Side-chain swaps in a nanobody against an HTH domain-containing protein

The starting design is a nanobody that sits against its target mainly through CDR1 and CDR2, reaching across both helices and strands. The target is an HTH domain-containing protein from Eubacteriales, and the sequence used may be a single domain of it. All structures here are computed rather than measured, as is every verdict on whether a swap helps, harms or leaves binding alone.

Target sequence: MTICRWFWMWQTADELLAGVEHTETKAEQAEKLILDLLADGKQMLSADIDKAAAQRGISARTVRTAKQSLGNKLISERSGTQWLLSLKTE

Starting nanobody: QVQLVESGGGLVQPGGRLRLSCAASGFDFDDYDMQWYRQSPGTERELVAAIGLDLDPTDYGDSVKGRFTISRDNAKTTVYLEMNSLKPEDTATYYCSAVTAGEDYWGRGTQVTVSS

Co-folded model of the target and the binder:
Amino acid sequence: MTICRWFWMWQTADELLAGVEHTETKAEQAEKLILDLLADGKQMLSADIDKAAAQRGISARTVRTAKQSLGNKLISERSGTQWLLSLKTE
Amino acid sequence: QVQLVESGGGLVQPGGRLRLSCAASGFDFDDYDMQWYRQSPGTERELVAAIGLDLDPTDYGDSVKGRFTISRDNAKTTVYLEMNSLKPEDTATYYCSAVTAGEDYWGRGTQVTVSS
């Protein structure tokens, strides 16, 4: 059989014909959300970020993956028994 | 069934070192912030060290900063407290704690005694 299969990591054949556009994953949506929420030097409770993501249909596990992907762009500081998240200043 | 089992305590001379371990079971360790508290007779419990979930951030009580180090190993479901340059005032029962929103779990404690 000589027919090449399109990789499912890429969208359908229709999407490939439409050029380089690709559908955002939930993890990419979570990264954008975190960056938007923490814009302009804001701090938020890590739990409040999870809540905002859940309102958009993004699971807590996906948000954790996004935080790890953002990595050293994030700062986490303790407040009482909870942790506050912010963007690193550069 | 949730268990937090501390170990590694004992008697040590001033300036000595100890490494405490807290083995956790019965819950999803990756979803909990971990902490060490201590208490001496006649005093209230005080925070020694905390380690969070997101990027493993750490926080320490002022009296132990620079001497104690908290770490966690999620694969072994264990949190550690490395204690260096121990002083008599570090003598206490040390408790491991696991915290999430609305719930906290505590171990039974391990005794650390620093005396000549």

Numbering runs sequentially along each chain and follows no antibody scheme. On the helical side, binder D31 forms a salt bridge with target R64, while binder D54 pairs with target K67 and hydrogen bonds to S46. Binder L55 lies against target G71 and L74. On the strands, binder D33 and P57 touch target W83, and binder Q35, L47, A50 and D59 gather around target R78. This design is the first running best.

The first variant combines L55Y and P57A in CDR2, where the leucine rests on target G71 and L74 and the proline on target S76 and W83. Predicted affinity decreases relative to the running best, and neither swap is kept. The variant cannot be placed reliably on the target, so its contacts are unknown. Tyrosine may be too bulky, and alanine gives up proline's ring and backbone restraint, but the effects cannot be separated.

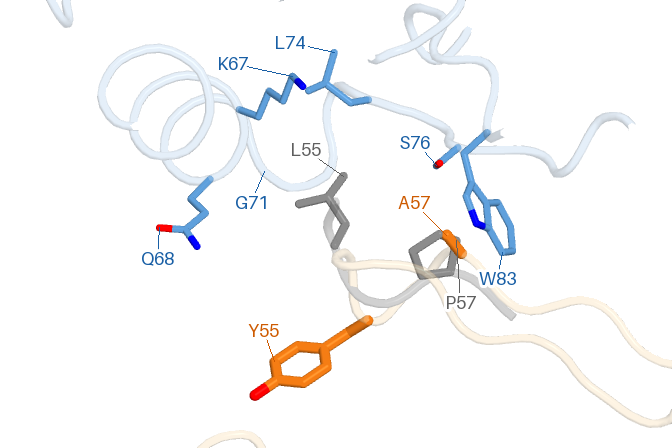
L55Y and P57A, laid onto the earlier pose near target G71, L74, S76 and W83, with old side chains in gray, new ones in orange and target residues in blue. In every panel, a dashed line is a polar contact in that particular model; the text goes by what most predictions agree on, which may be fewer bonds.

A50W replaces a small CDR2 side chain that touches target R78. If this swap were made, binding would probably be compromised, so alanine stays. No dependable pose emerges. Tryptophan can stack on arginine when there is space, but the neighbouring binder residues may leave too little.

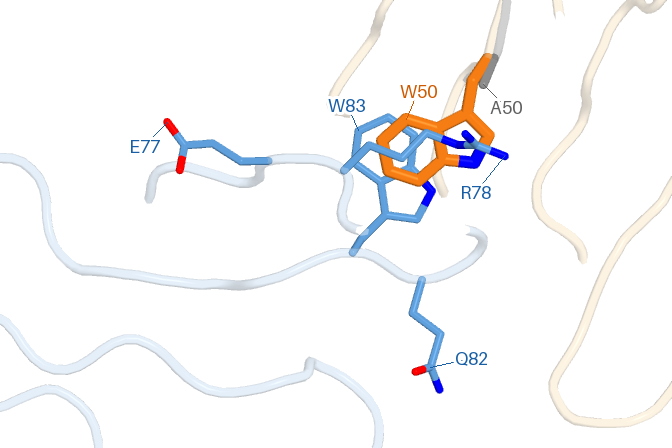
A50W, laid onto the earlier pose near target R78 and W83.

D59S removes a CDR2 carboxylate that also lies against target R78. It yields a binder predicted to grip about as firmly as the running best, and it is not adopted. Its placement is uncertain, so the most that can be inferred is that this charge adds little in the starting design.

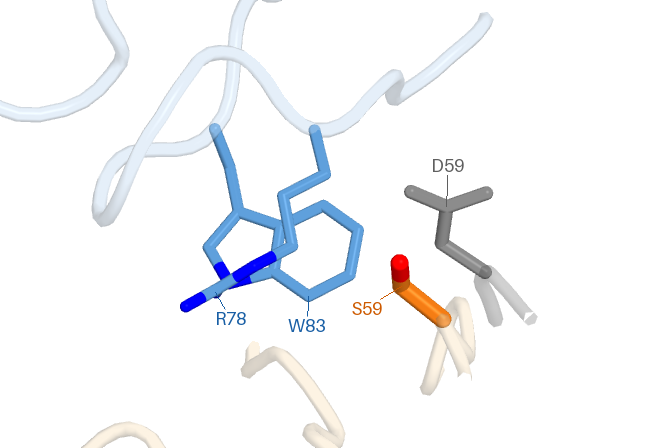
D59S beside target R78 and W83.

D54E and L55E come together in CDR2. The aspartate bonds to target S46 and K67, and the leucine covers target G71 and L74. The pair is predicted to reduce affinity and is dropped. With no trustworthy pose, the reasons are tentative: a longer acid may overshoot its partners, and a charge at 55 would be a poor match for the target's leucine.

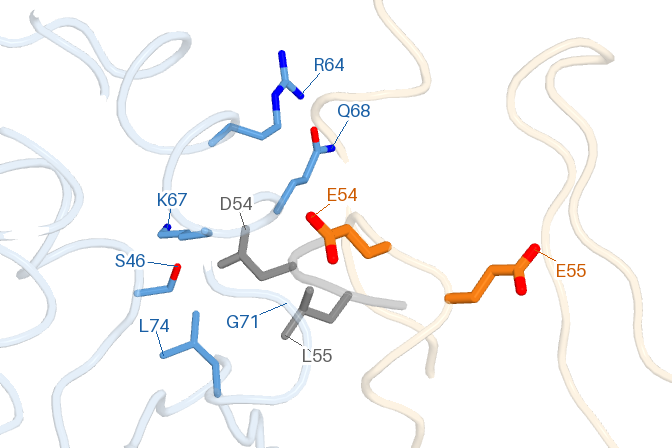
D54E and L55E, laid onto the earlier pose near target S46, K67, G71 and L74.

D54T with P57V changes the same aspartate, the partner of target K67, along with the proline on target S76 and W83. As a result, computed affinity is lost, and the starting design stands. The model does not settle on a binding arrangement. Threonine cannot make a salt bridge, though the loss could equally come from the valine.

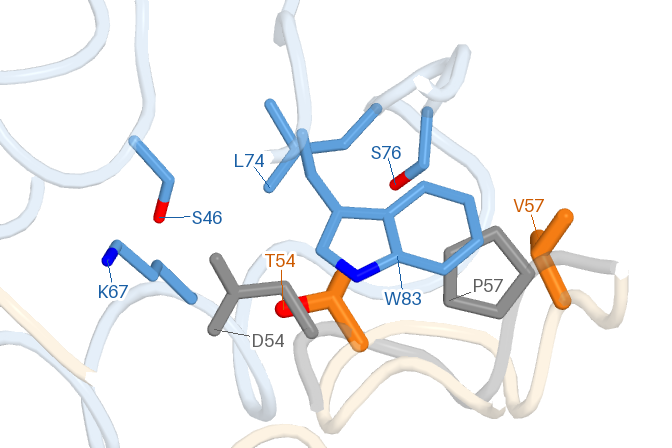
D54T and P57V with target S46, K67, S76 and W83.

D33A in CDR1 and A50L in CDR2 alter residues that touch target W83 and R78, respectively. Their expected effect on binding is to weaken it, and both are discarded. The new contacts cannot be read with confidence. Both variants that enlarge position 50 fare worse, which fits a shortage of room, although removing the polar group at 33 may matter too.

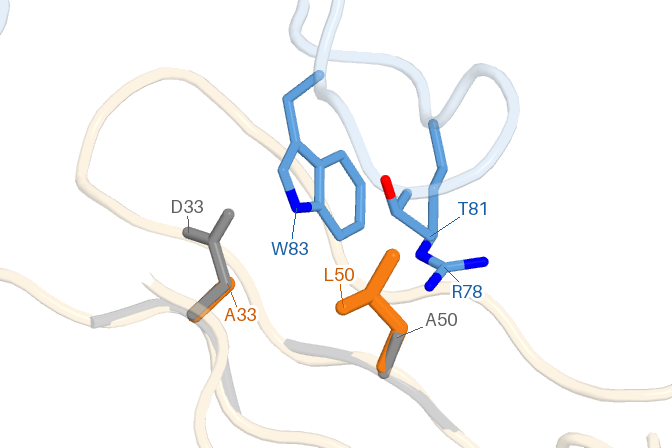
D33A and A50L, laid onto the earlier pose near target R78, T81 and W83.

P57V is next made alone, replacing the ring that meets target S76 and W83. Modelled affinity decreases, so proline remains. There is again no reliable pose, but this time the cost belongs to a single swap. Valine is similarly sized and nonpolar, which suggests that proline's shape or its hold on the CDR2 backbone is what counts.

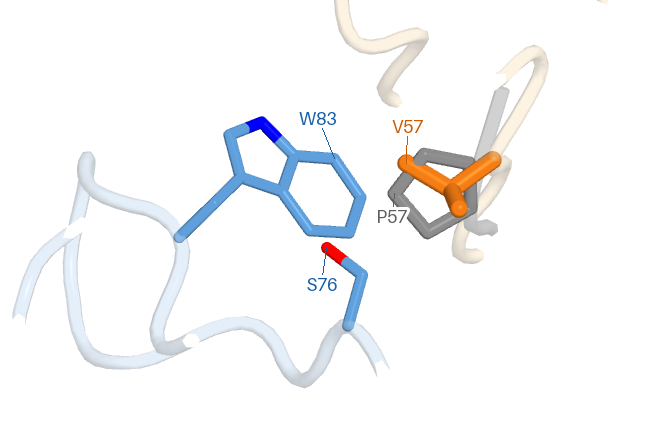
P57V beside target S76 and W83.

D31E lengthens the CDR1 acid paired with target R64, while L53K puts a positive charge at a CDR2 position with no consistent target contact. If these swaps were made, binding would probably be greatly improved, and the variant becomes the running best. Binder K53 forms a salt bridge with target D50, despite lying near the like charge of target K67. Binder E31 also comes close to D50, acid against acid. The new lysine bridge is a plausible explanation, but this variant alone cannot assign the credit.

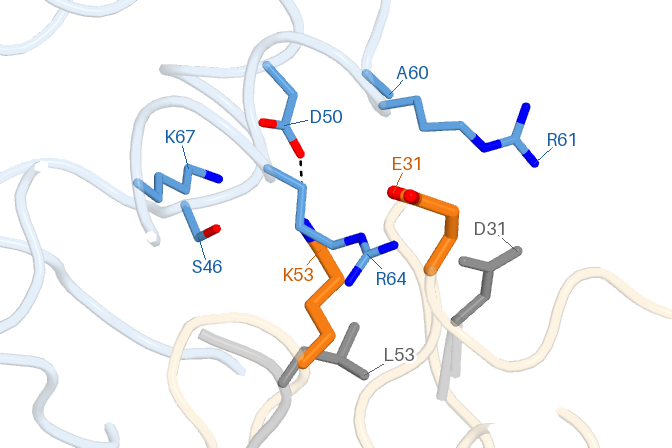
D31E and L53K among target D50, R64 and K67.

On that new background, D30Y replaces a CDR1 aspartate resting against target R64, and P57I replaces the proline on target S76 and W83. The resulting binder is predicted to grip far less firmly and is set aside. Binder Y30 still touches target R64, and I57 keeps target W83 but loses S76. Binder E31 now meets target A60 and is clear of D50. The result agrees with the earlier cost of replacing proline, though losing an acid beside an arginine may contribute.

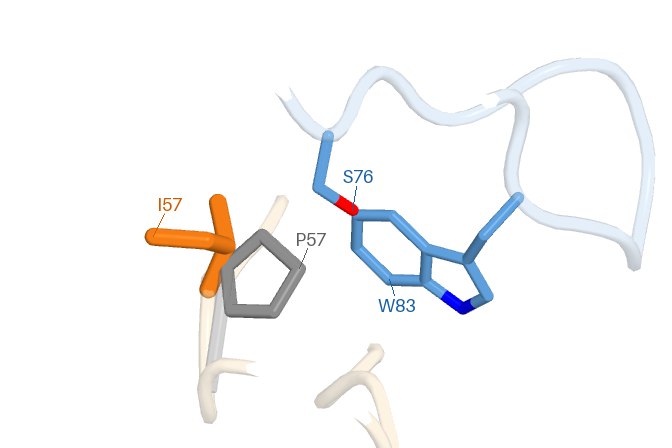
P57I beside target S76 and W83.

D33N turns the CDR1 acid against target W83 into a neutral amide of nearly the same shape. It is predicted to enhance affinity by a large margin and is carried forward. Binder N33 keeps the tryptophan contact and hydrogen bonds to the backbone of target T81. Binder Q35 and V99 also come to rest on T81, while Q35 and A50 let go of target R78. Asparagine can donate a hydrogen bond where a charged aspartate cannot, and it costs less to bury, which probably lets the binder settle against this target loop.

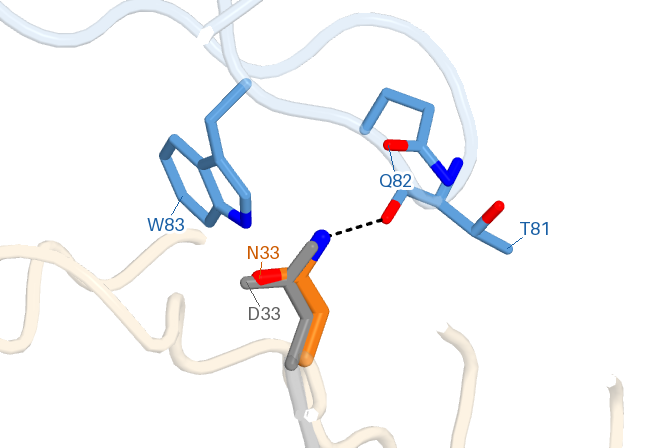
D33N with target T81, Q82 and W83.

L55Y returns, now with V99H in CDR3. In the running best, the leucine touches target Q68 and L74, and the valine touches target T81. Much predicted affinity is lost, and neither swap is retained. Binder Y55 lies on target K67 instead of the leucine's partners, while H99 stays against target T81 and adds a hydrogen bond to it. Losing the nonpolar contact with target L74 may be the trouble, although tyrosine is not tested alone.

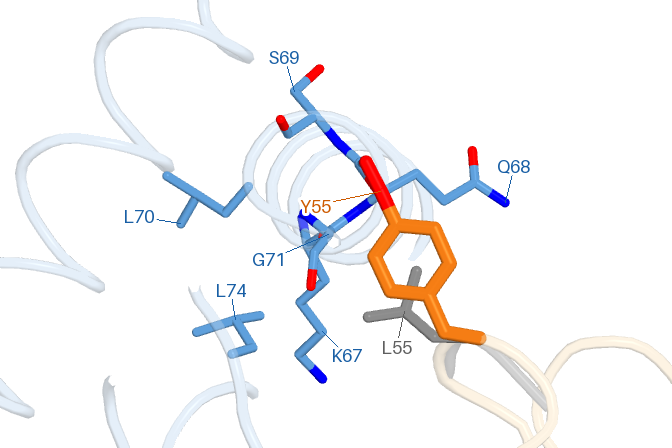
L55Y near target K67, Q68 and L74.

V99Q changes only the valine on target T81. Its computed effect is to weaken binding, so valine stays. The glutamine hydrogen bonds to T81, but binder N33 loses its bond to that residue's backbone and Q35 loses its contact there. Binder D59 also gives up a salt bridge it has by now formed with target R78, though A50 regains contact with the arginine. A longer polar side chain seems to gain its own bond by disturbing better ones nearby.

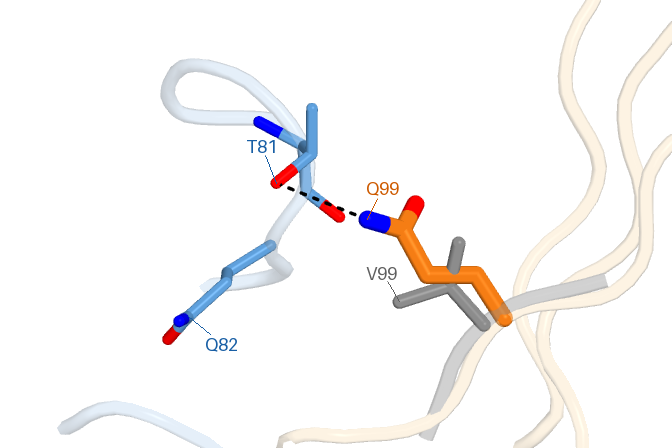
V99Q beside target T81 and Q82.

D59N neutralises the acid bridged to target R78, and A101S alters a CDR3 residue that only grazes target A47. Predicted affinity decreases sharply, leaving the running best unchanged. Binder N59 touches target R78 and W83 without a salt bridge, and S101 just brushes target Q82. Binder A50 and L55 pick up target R78 and K67, respectively, while Q35 leaves T81. The missing charge is a likely cause, though it is not isolated. The earlier tolerance of D59S is compatible with this, since the starting design lacks that bridge.

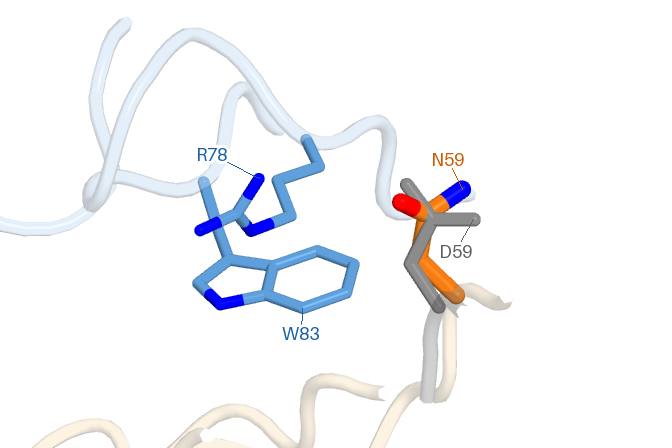
D59N beside target R78 and W83.

E31D restores the original CDR1 residue in place of a glutamate that, in the running best, pairs with target R64 and lies near target D50. If it were made, binding would probably be about the same, and glutamate is retained. The aspartate keeps the salt bridge and avoids the like charge. Either acid seems to serve, which points to L53K as the main source of the earlier joint gain.

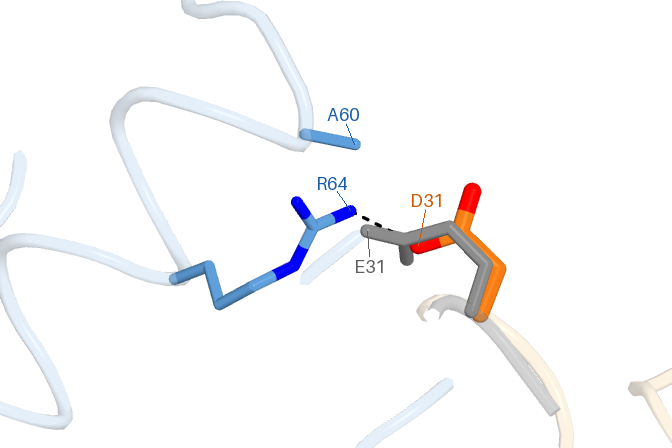
E31D with target A60 and R64.

G52E and D56Y both enlarge CDR2 residues. The glycine scarcely reaches target W83, and the aspartate has no regular partner on the target. Together they yield a binder predicted to grip more firmly, and it becomes the running best. Binder E52 lies against target W83 as N33 loses that contact, and Y56 only skims target Q68. Binder D54 trades its hydrogen bond to target S46 for a salt bridge with R64, and binder D30 gains a backbone hydrogen bond to that arginine. The benefit may come from this rearrangement, and neither swap can be credited alone.

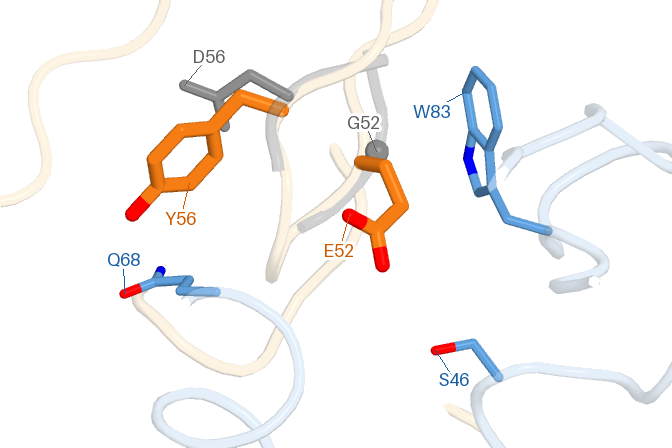
G52E and D56Y with target S46, Q68 and W83.

E31L and N33L put leucines in CDR1, replacing the acid paired with target R64 and the amide bonded to the backbone of target T81. They are predicted to reduce affinity severely and are not kept. The variant has no well-defined pose. Leucine's side chain can make neither polar interaction, which plausibly explains the loss.

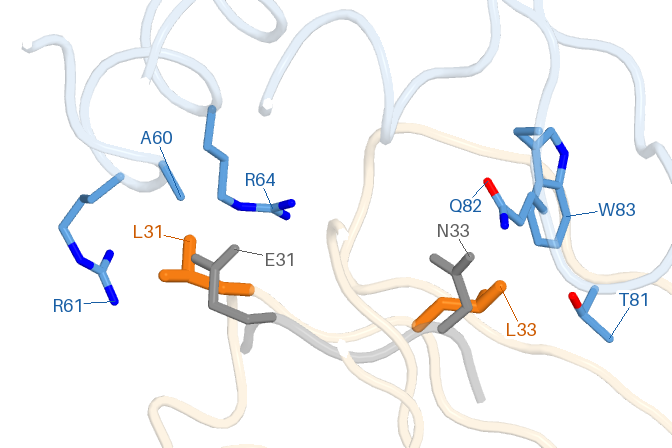
E31L and N33L near target R64, T81 and W83.

The best design overall carries D31E, D33N, G52E, L53K and D56Y. It is predicted to bind far better than the start, and its interface is modelled with confidence.

Final nanobody: QVQLVESGGGLVQPGGRLRLSCAASGFDFDEYNMQWYRQSPGTERELVAAIEKDLYPTDYGDSVKGRFTISRDNAKTTVYLEMNSLKPEDTATYYCSAVTAGEDYWGRGTQVTVSS

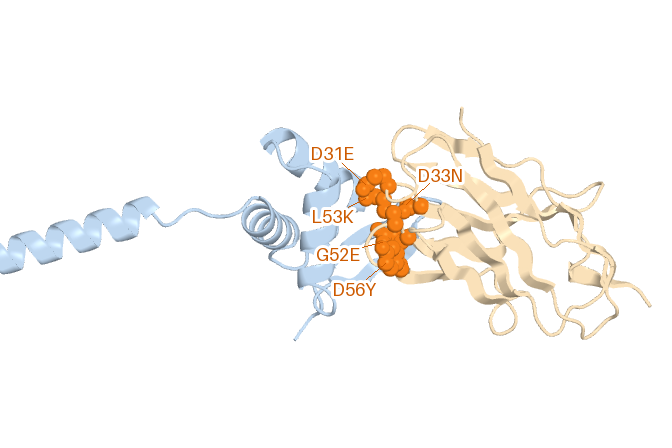
The whole final complex, with the target in pale blue, the binder in pale orange and the side chains that differ from the start as orange spheres.

On the target's helices, the predictions favor matched charges: a lysine at binder position 53 for target D50, either acid at 31 for target R64, and an aspartate at 54 for target R64 and K67. Toward the strands, they favor binder L55 against target L74, P57 against target S76 and W83, and D59 paired with target R78. The target loop at T81 is best served by a neutral hydrogen-bonding asparagine at binder position 33, supported by Q35 and a compact valine at 99. Binder E52 and Y56 are favored as a pair.

The predictions argue most directly against tryptophan at binder position 50, valine in place of P57 and glutamine at 99. Combined swaps also caution against tyrosine or an acid at 55, against neutralising D59 once its bridge has formed, and against exchanging the polar residues at 31 and 33 for hydrophobic ones.